# Fitting a minibinder to a fungal carrier domain

How does a small helical protein grip a surface where hydrophobic side chains sit among serines and arginines? It has to cover the nonpolar groups without crowding them, while leaving the polar ones access to water or a partner. The carrier domain of nonribosomal peptide synthetase 5 from Aspergillus fumigatus poses this problem for an 80-residue minibinder.

Target sequence: ERGLGAVESVRRGLSHVLRLPESQILPASSFRHLGGHSLAAVMLVSVLRRMGFGISVAEVLLLDTVENIAAAVVELS

Starting binder: SEEEEEEEEVRRKVKKLEELFEVAFKENPNIPESIRQSIRMALQAAKDDPELLKEAIRLIKAHLKDVFSDEFLDELERIV

Co-folded model of the target and the binder:
Amino acid sequence: ERGLGAVESVRRGLSHVLRLPESQILPASSFRHLGGHSLAAVMLVSVLRRMGFGISVAEVLLLDTVENIAAAVVELS
Amino acid sequence: SEEEEEEEEVRRKVKKLEELFEVAFKENPNIPESIRQSIRMALQAAKDDPELLKEAIRLIKAHLKDVFSDEFLDELERIV
Repeated sequence: ERGLGAVESVRRGLSHVLRLPESQILPASSFRHLGGHSLAAVMLVSVLRRMGFGISVAEVLLLDTVENIAAAVVELS
Repeated sequence: SEEEEEEEEVRRKVKKLEELFEVAFKENPNIPESIRQSIRMALQAAKDDPELLKEAIRLIKAHLKDVFSDEFLDELERIV
């Protein structure tokens, strides 16, 4: 359940941060292969927080794919 | 309130960091625009989050130390 809402939020966050159409961002897509780098991860963490999801920069860089990042986010109160 | 004071402090730090980076960009015109914009956007992304700001500066020090002097990087660390 969480994965469906979280996956969409990560896709939208990446679309915003990397300036890519959401249609090019799939669950298996790699943050790094889409052009993500360390400072882009900072921006993604900020965007996801505004959508109500918490994750660290280290987790974004380690987990890399949309689906793995989405599985790790924590809903914020 | 303490929360308002902490938020104001983080914003002041971000503003000071933005100023320092703009001076550094002018002093070293060879810094690629893509790097400049990444730094600007990361600082803005962290403007309300002191822990995220510290992480942004740590990443700059770790990955861009060949772009900036050690003295400049030390000054960034003192601010956050």

The structures and outcomes here all come from computer models, and none has been checked in the laboratory.

At the start, the binder's helices 2 and 3 lie across the target's Leu39, Val42 and Met43. From the loop between these helices, binder Asp49 forms a salt bridge with target Arg49. Every swap is in the binder, and each mutant is built on and compared with the best design so far.

## The two contact helices

What does L59V do in helix 3?

Prediction: Affinity increases greatly. Binder Leu59 touches only target Ser38, whereas valine touches Leu39 too. Binder Glu55 gains a contact with target Ser56 and a hydrogen bond to the backbone of target Val57, and binder His63 now reaches target Ser38. The shorter side chain probably lets helix 3 settle more snugly. This mutant becomes the best design so far.

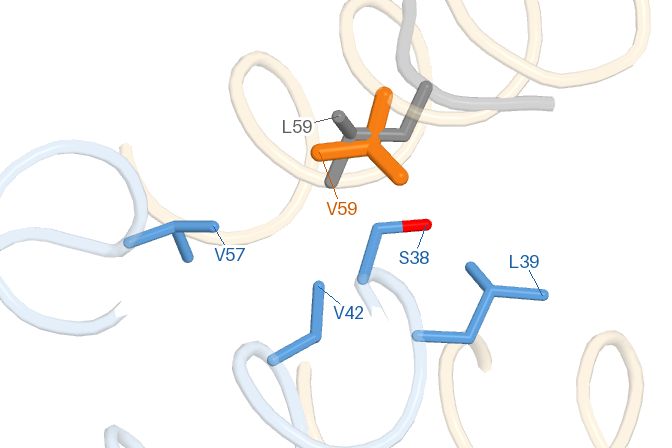
L59V beside target Ser38, Leu39, Val42 and Val57, with the old side chain gray, the new one orange and the target's residues blue. The close-ups each come from a single predicted structure, whose polar contacts are dashed; the text follows the consensus of the predictions, so the two can differ.

How does M41E + A42L fare in helix 2?

Prediction: The pair is strongly deleterious, and no reliable complex is modelled. Before the swaps, binder Met41 rests on target Met43, and binder Ala42 on target Leu39 and Val42. Glutamate brings charge to a nonpolar contact and leucine may overfill a tight space, so either could be responsible.

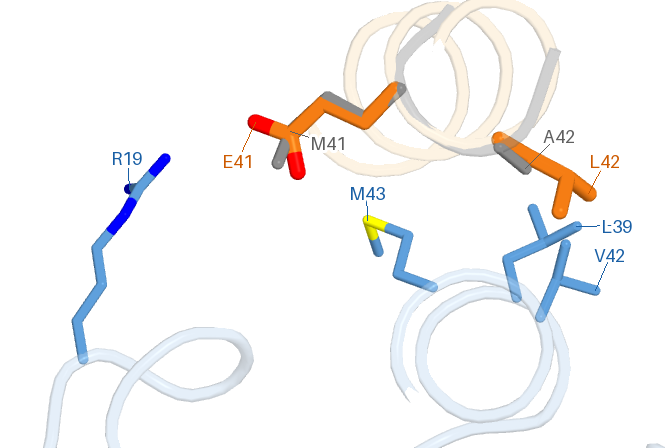
M41E + A42L, overlaid on the earlier pose, near target Leu39, Val42 and Met43.

What follows from A56L in helix 3?

Prediction: The swap is neutral and is not kept. Leucine lies against target Val42, as alanine does, but binder Ala42, Val59 and Ile60 all lose touch with target Leu39. The larger hydrophobic surface may offset those losses.

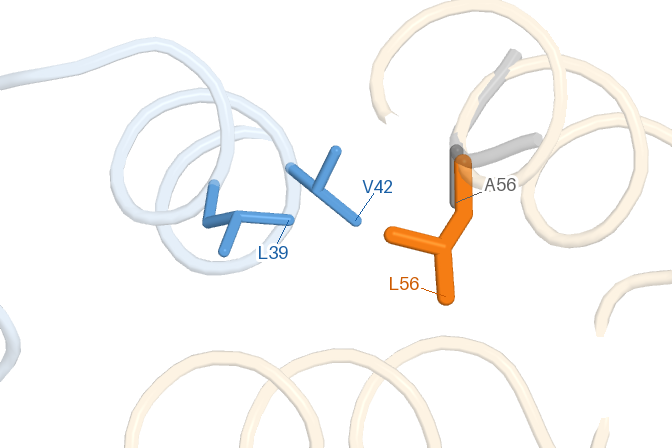
A56L with target Leu39 and Val42.

What is the effect of I39F + M41V in helix 2?

Prediction: The mutant binds far more weakly, with no dependable binding position. Binder Ile39 only grazes target Leu39, so an aromatic ring there might instead disturb the binder's own packing. Valine at 41 may be too short to reach target Met43, and it favors helices less than methionine does.

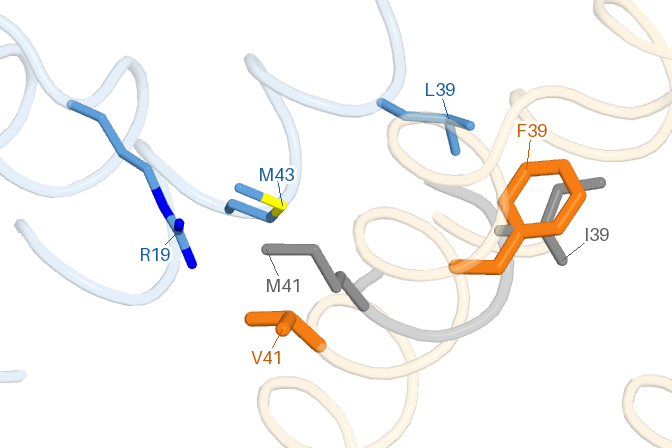
I39F + M41V near target Arg19, Leu39 and Met43.

## The connecting loop and its flanking helices

How does the loop respond to D49E?

Prediction: Affinity decreases. Glutamate keeps the salt bridge to target Arg49, but binder Glu55 loses its contact with target Ser56. Since the charge is unchanged, the extra methylene may cost flexibility on binding or nudge the neighboring helix. Aspartate stays.

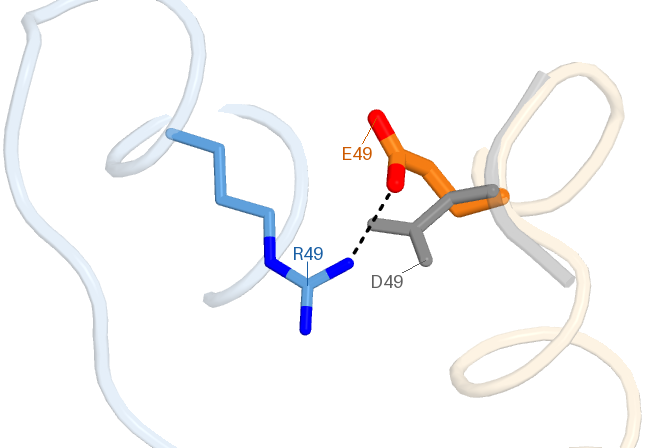
D49E with target Arg49.

What happens with S38N + A45P in helix 2?

Prediction: The combination is highly deleterious, and the binder docks differently. Originally, binder Ser38 touches target Leu39, while binder Ala45 meets target Met43 and hydrogen-bonds through its backbone to target Ser46. In the mutant, Asn38 hydrogen-bonds to target Arg32 and Asp64, and Pro45 lies against target Ser38. Proline lacks a backbone NH and tends to distort helices, making it a plausible cause, though it is not tested alone.

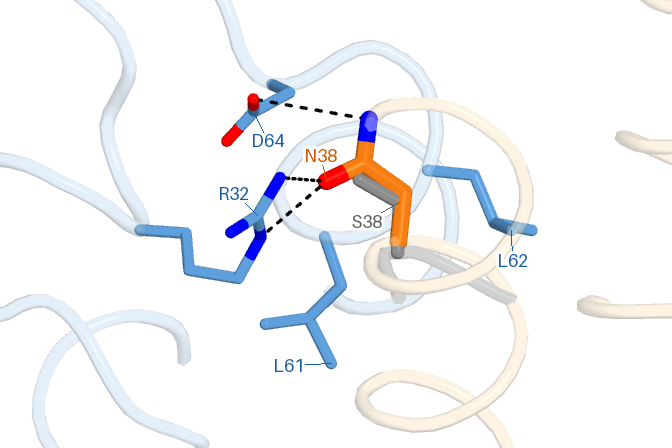
S38N near target Arg32, Leu61, Leu62 and Asp64, with the earlier binder overlaid on the mutant's pose.

What does A42G change in helix 2?

Prediction: Affinity falls sharply. Alanine's methyl group sits against target Leu39 and Val42, whereas glycine only brushes these and Met43. Binder Glu55 also parts from target Ser56. Removing the methyl probably leaves a gap and makes the helix more flexible.

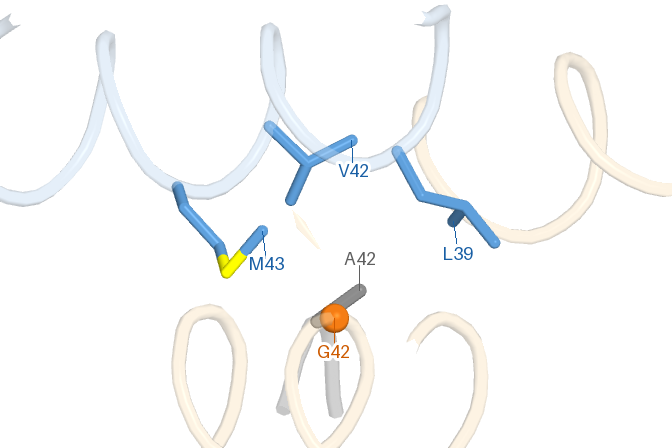
A42G beside target Leu39, Val42 and Met43.

How does helix 3 take A56I + V59R?

Prediction: Binding is much weaker, and the model cannot place the binder with confidence. The swaps replace binder Ala56, over target Val42, and binder Val59, over target Ser38 and Leu39. Since leucine is tolerated at 56, the long, charged arginine is the likelier problem, although isoleucine's branching near the backbone could also matter.

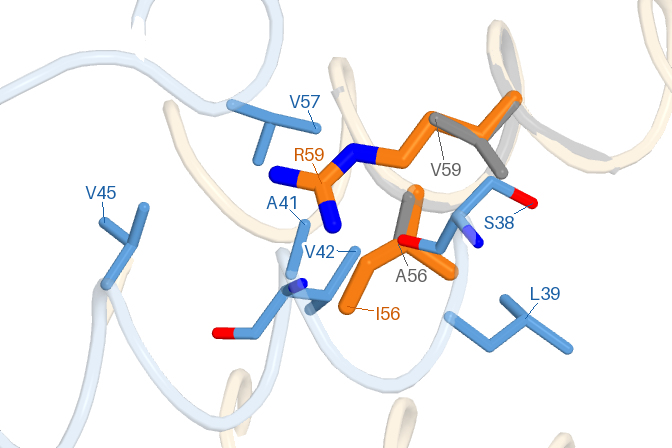
A56I + V59R, overlaid on the earlier pose, near target Ser38, Leu39, Val42 and Val57.

What comes of A42F + D49W, in helix 2 and the loop?

Prediction: The effect is severely deleterious, leaving no convincing complex. Phenylalanine needs far more room than alanine takes up against target Leu39 and Val42, and tryptophan cannot form the salt bridge with target Arg49. Either could explain the result.

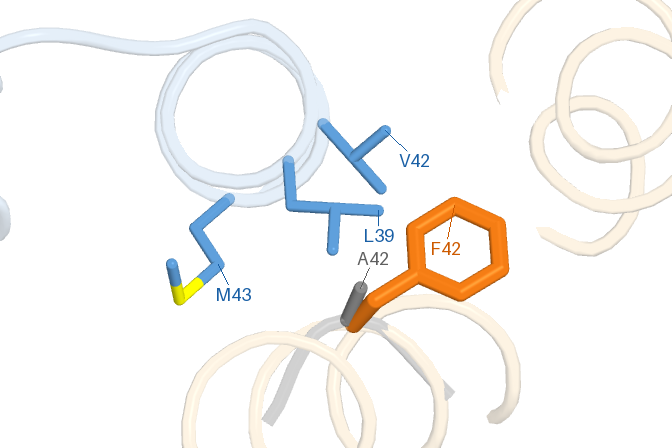
A42F, overlaid on the earlier pose, against target Leu39, Val42 and Met43.

## Along helix 3

What does A56L + H63D do?

Prediction: The mutant binds more tightly. Leu56 keeps the contact with target Val42, and Asp63 hydrogen-bonds to target Ser38, which histidine merely touches. Binder Ala42 and Val59 lose contact with target Leu39. Because A56L alone is neutral, the gain probably comes from aspartate accepting a hydrogen bond, perhaps in concert with the leucine. Both swaps join L59V in the best design so far.

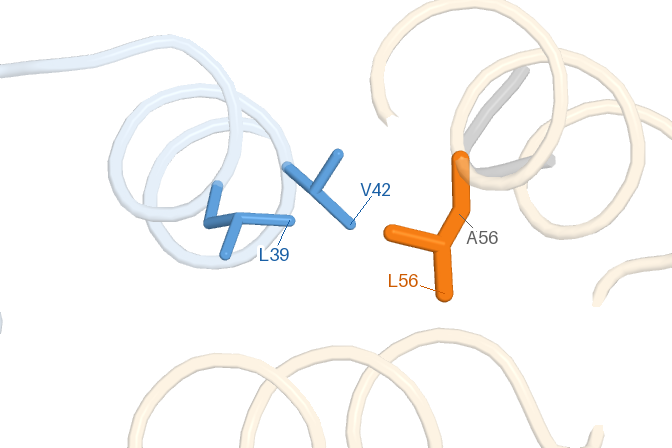
A56L with target Leu39 and Val42.

How does L52Y affect binding?

Prediction: Affinity drops steeply, and the binder's placement becomes uncertain. Binder Leu52 nestles among target Val42, Val45 and Ser46. Tyrosine's rigid ring and polar hydroxyl probably fit this largely nonpolar spot poorly.

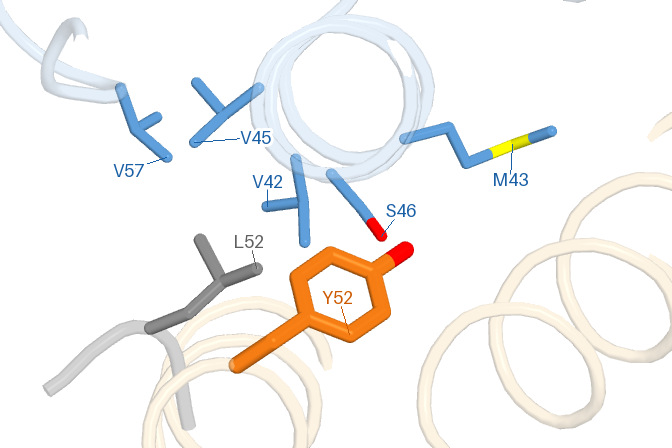
L52Y among target Val42, Met43, Val45, Ser46 and Val57.

What about L52M + L56Y?

Prediction: The pair is strongly deleterious, and no trustworthy arrangement emerges. Both binder leucines cover target Val42. Methionine is hydrophobic but lacks leucine's branched shape, while tyrosine adds considerable bulk. Their separate effects are unknown.

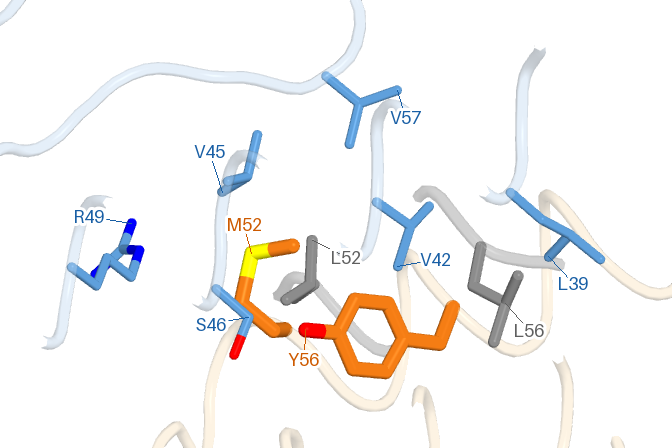
L52M + L56Y near target Leu39, Val42, Val45 and Ser46.

And L52A + L56K?

Prediction: This mutant binds far more weakly, again without a reliable complex. Alanine is probably too small to fill the space by target Val42, Val45 and Ser46, and lysine brings a charge toward Val42. Both swaps would erode the same hydrophobic patch.

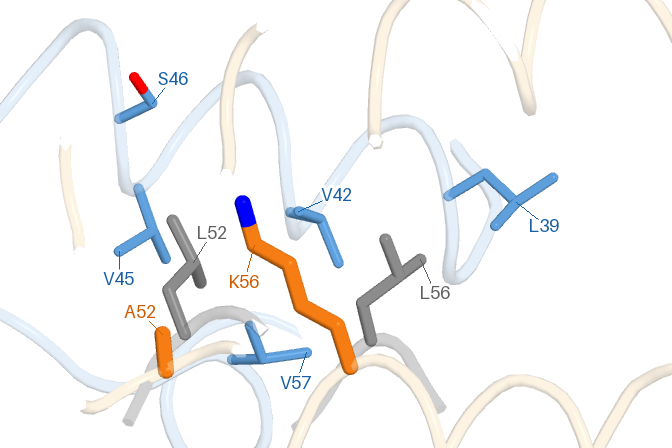
L52A + L56K, overlaid on the earlier pose, near target Val42, Val45 and Ser46.

## Helix 1, the loop and helix 3

What is the effect of E8A in helix 1?

Prediction: Affinity is essentially unchanged. Neither glutamate nor alanine makes a lasting contact with the target, which probably explains why losing the charge matters so little. The swap is not kept.

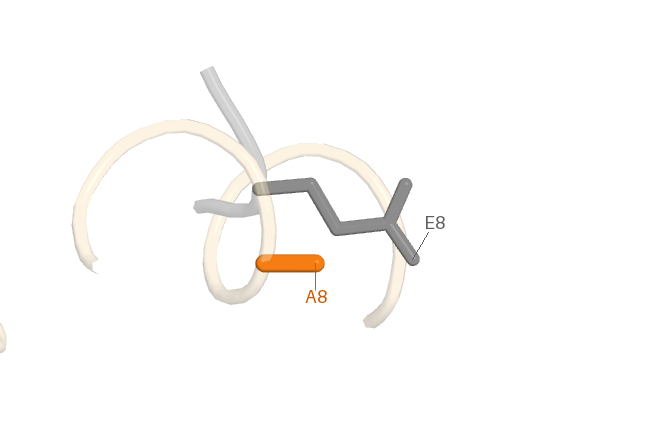
E8A, with no target residue near enough to be drawn.

How does D49N + V59K fare, in the loop and helix 3?

Prediction: Affinity decreases greatly, and the model finds no secure docking position. Asparagine resembles aspartate in shape but has no charge to pair with target Arg49. Lysine puts a long, charged chain where compact valine meets target Ser38. The loss cannot be assigned to one swap.

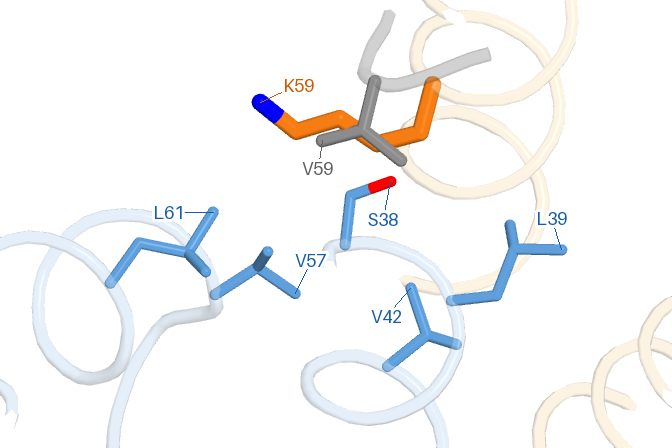
V59K near target Ser38, Leu39, Val42 and Val57.

What does I60K do in helix 3?

Prediction: The swap is highly deleterious by itself, with no dependable complex. Binder Ile60 lies against target Leu39. Lysine there would probably have to shed water from its charged tip with no partner to compensate, and it may also unsettle the binder's core.

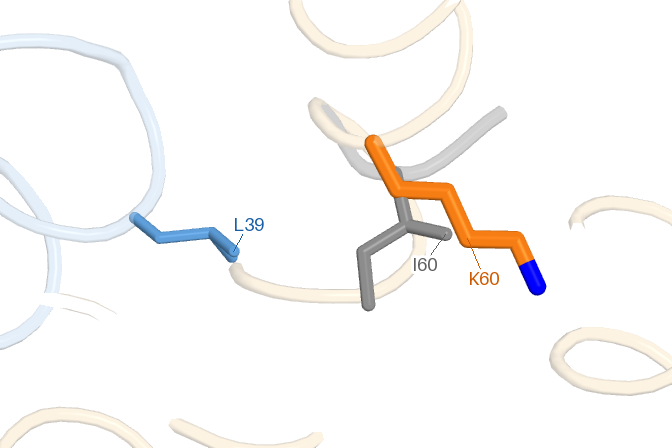
I60K beside target Leu39.

## Helix 2 and its neighbors

What happens with S38N + E55H, in helices 2 and 3?

Prediction: Binding is much weaker. Asn38 only skims target His37, Leu39 and Met43, where serine sits firmly against Leu39. His55 hardly reaches target Val57 and lacks glutamate's hydrogen bond to its backbone. Binder Ala42 also loses target Val42, and binder Ile60 loses target Leu39. The missing hydrogen bond may loosen the whole interface, though neither swap is tested alone.

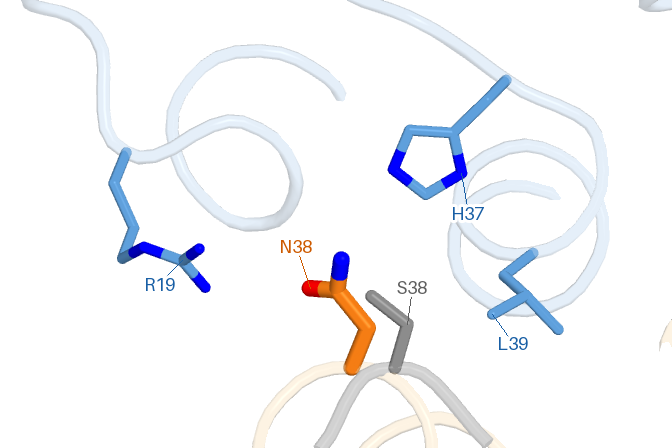
S38N near target Arg19, His37 and Leu39.

What happens with S38N + M41K in helix 2?

Prediction: The pair is beneficial. Asn38 keeps serine's contact with target Leu39 and also touches and hydrogen-bonds to target His37. Lys41 rests on target Met43 as methionine does, presumably through its hydrocarbon stem, although its charge lies close to the positive target Arg19. The new hydrogen bond may outweigh that repulsion, but neither swap can take sole credit. Asn38 evidently does not doom the earlier mutants that carry it regardless of its partner swap. Both changes enter the best design so far.

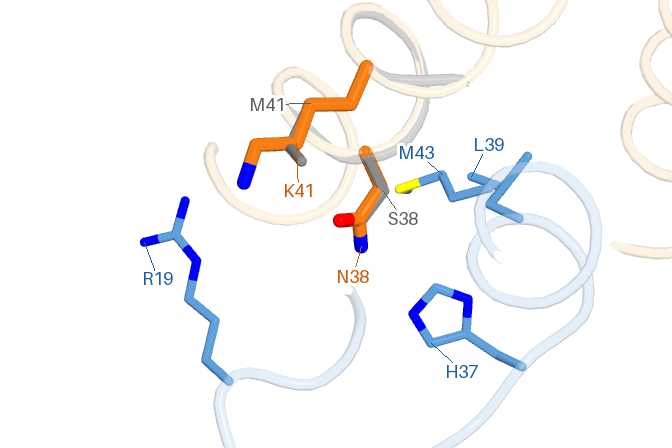
S38N + M41K with target Arg19, His37, Leu39 and Met43.

What follows from I39W + L52F, in helices 2 and 3?

Prediction: Affinity falls sharply, and no convincing complex is modelled. Tryptophan greatly enlarges binder Ile39, which scarcely meets target Leu39. Phenylalanine puts a ring where binder Leu52 fits among target Val42, Val45 and Ser46. Crowding at 52 would agree with the L52Y result, but tryptophan may contribute too.

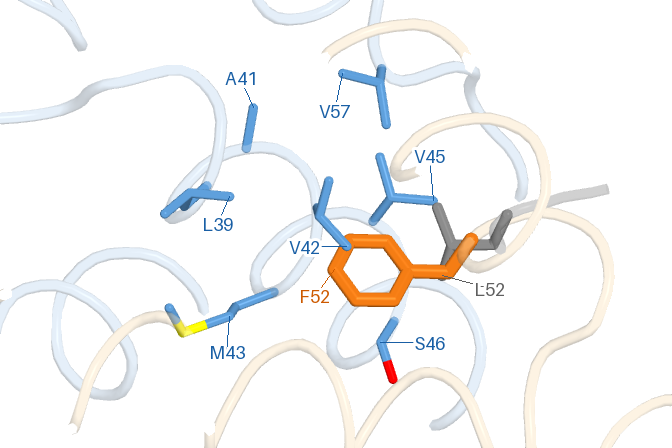
L52F, overlaid on the earlier pose, among target Val42, Met43, Val45 and Ser46.

## The whole interface

The best design overall carries S38N + M41K + A56L + L59V + H63D. It is predicted to bind far more tightly than the starting binder, and its interface is modelled with confidence.

Final binder: SEEEEEEEEVRRKVKKLEELFEVAFKENPNIPESIRQNIRKALQAAKDDPELLKELIRVIKADLKDVFSDEFLDELERIV

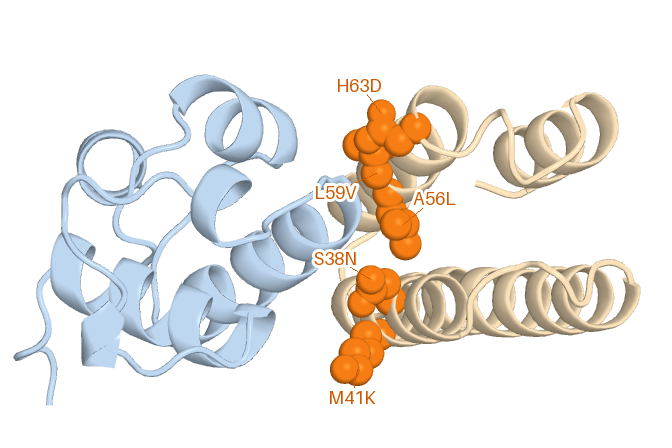
The final complex, with the target pale blue, the binder pale orange and the side chains that differ from the start as orange spheres.

For the target's hydrophobic center, the predictions favor closely fitted aliphatic side chains. On the binder, that means alanine at 42 and leucine or alanine at 56 over target Val42, and leucine at 52 among target Val42, Val45 and Ser46. It also means compact valine at 59 by target Ser38 and isoleucine at 60 on target Leu39. Binder Ala45 and a long side chain at 41 cover target Met43, with Ala45 also making a backbone hydrogen bond to target Ser46.

Around the rim, they favor polar partners of suitable length: binder Asp49 for target Arg49, Glu55 for the backbone of target Val57, Asp63 for target Ser38, and Asn38, in the company of Lys41, for target His37.

The clearest things to avoid, each predicted to be deleterious alone, are glycine at binder position 42, the longer glutamate at 49, tyrosine at 52 and lysine at 60. With less certainty, since they appear only in double mutants, the predictions also disfavor aromatic rings at 39 and 56, bulk at 42, proline at 45, loss of the acid at 49 or 55, and positive charge at 56 or 59.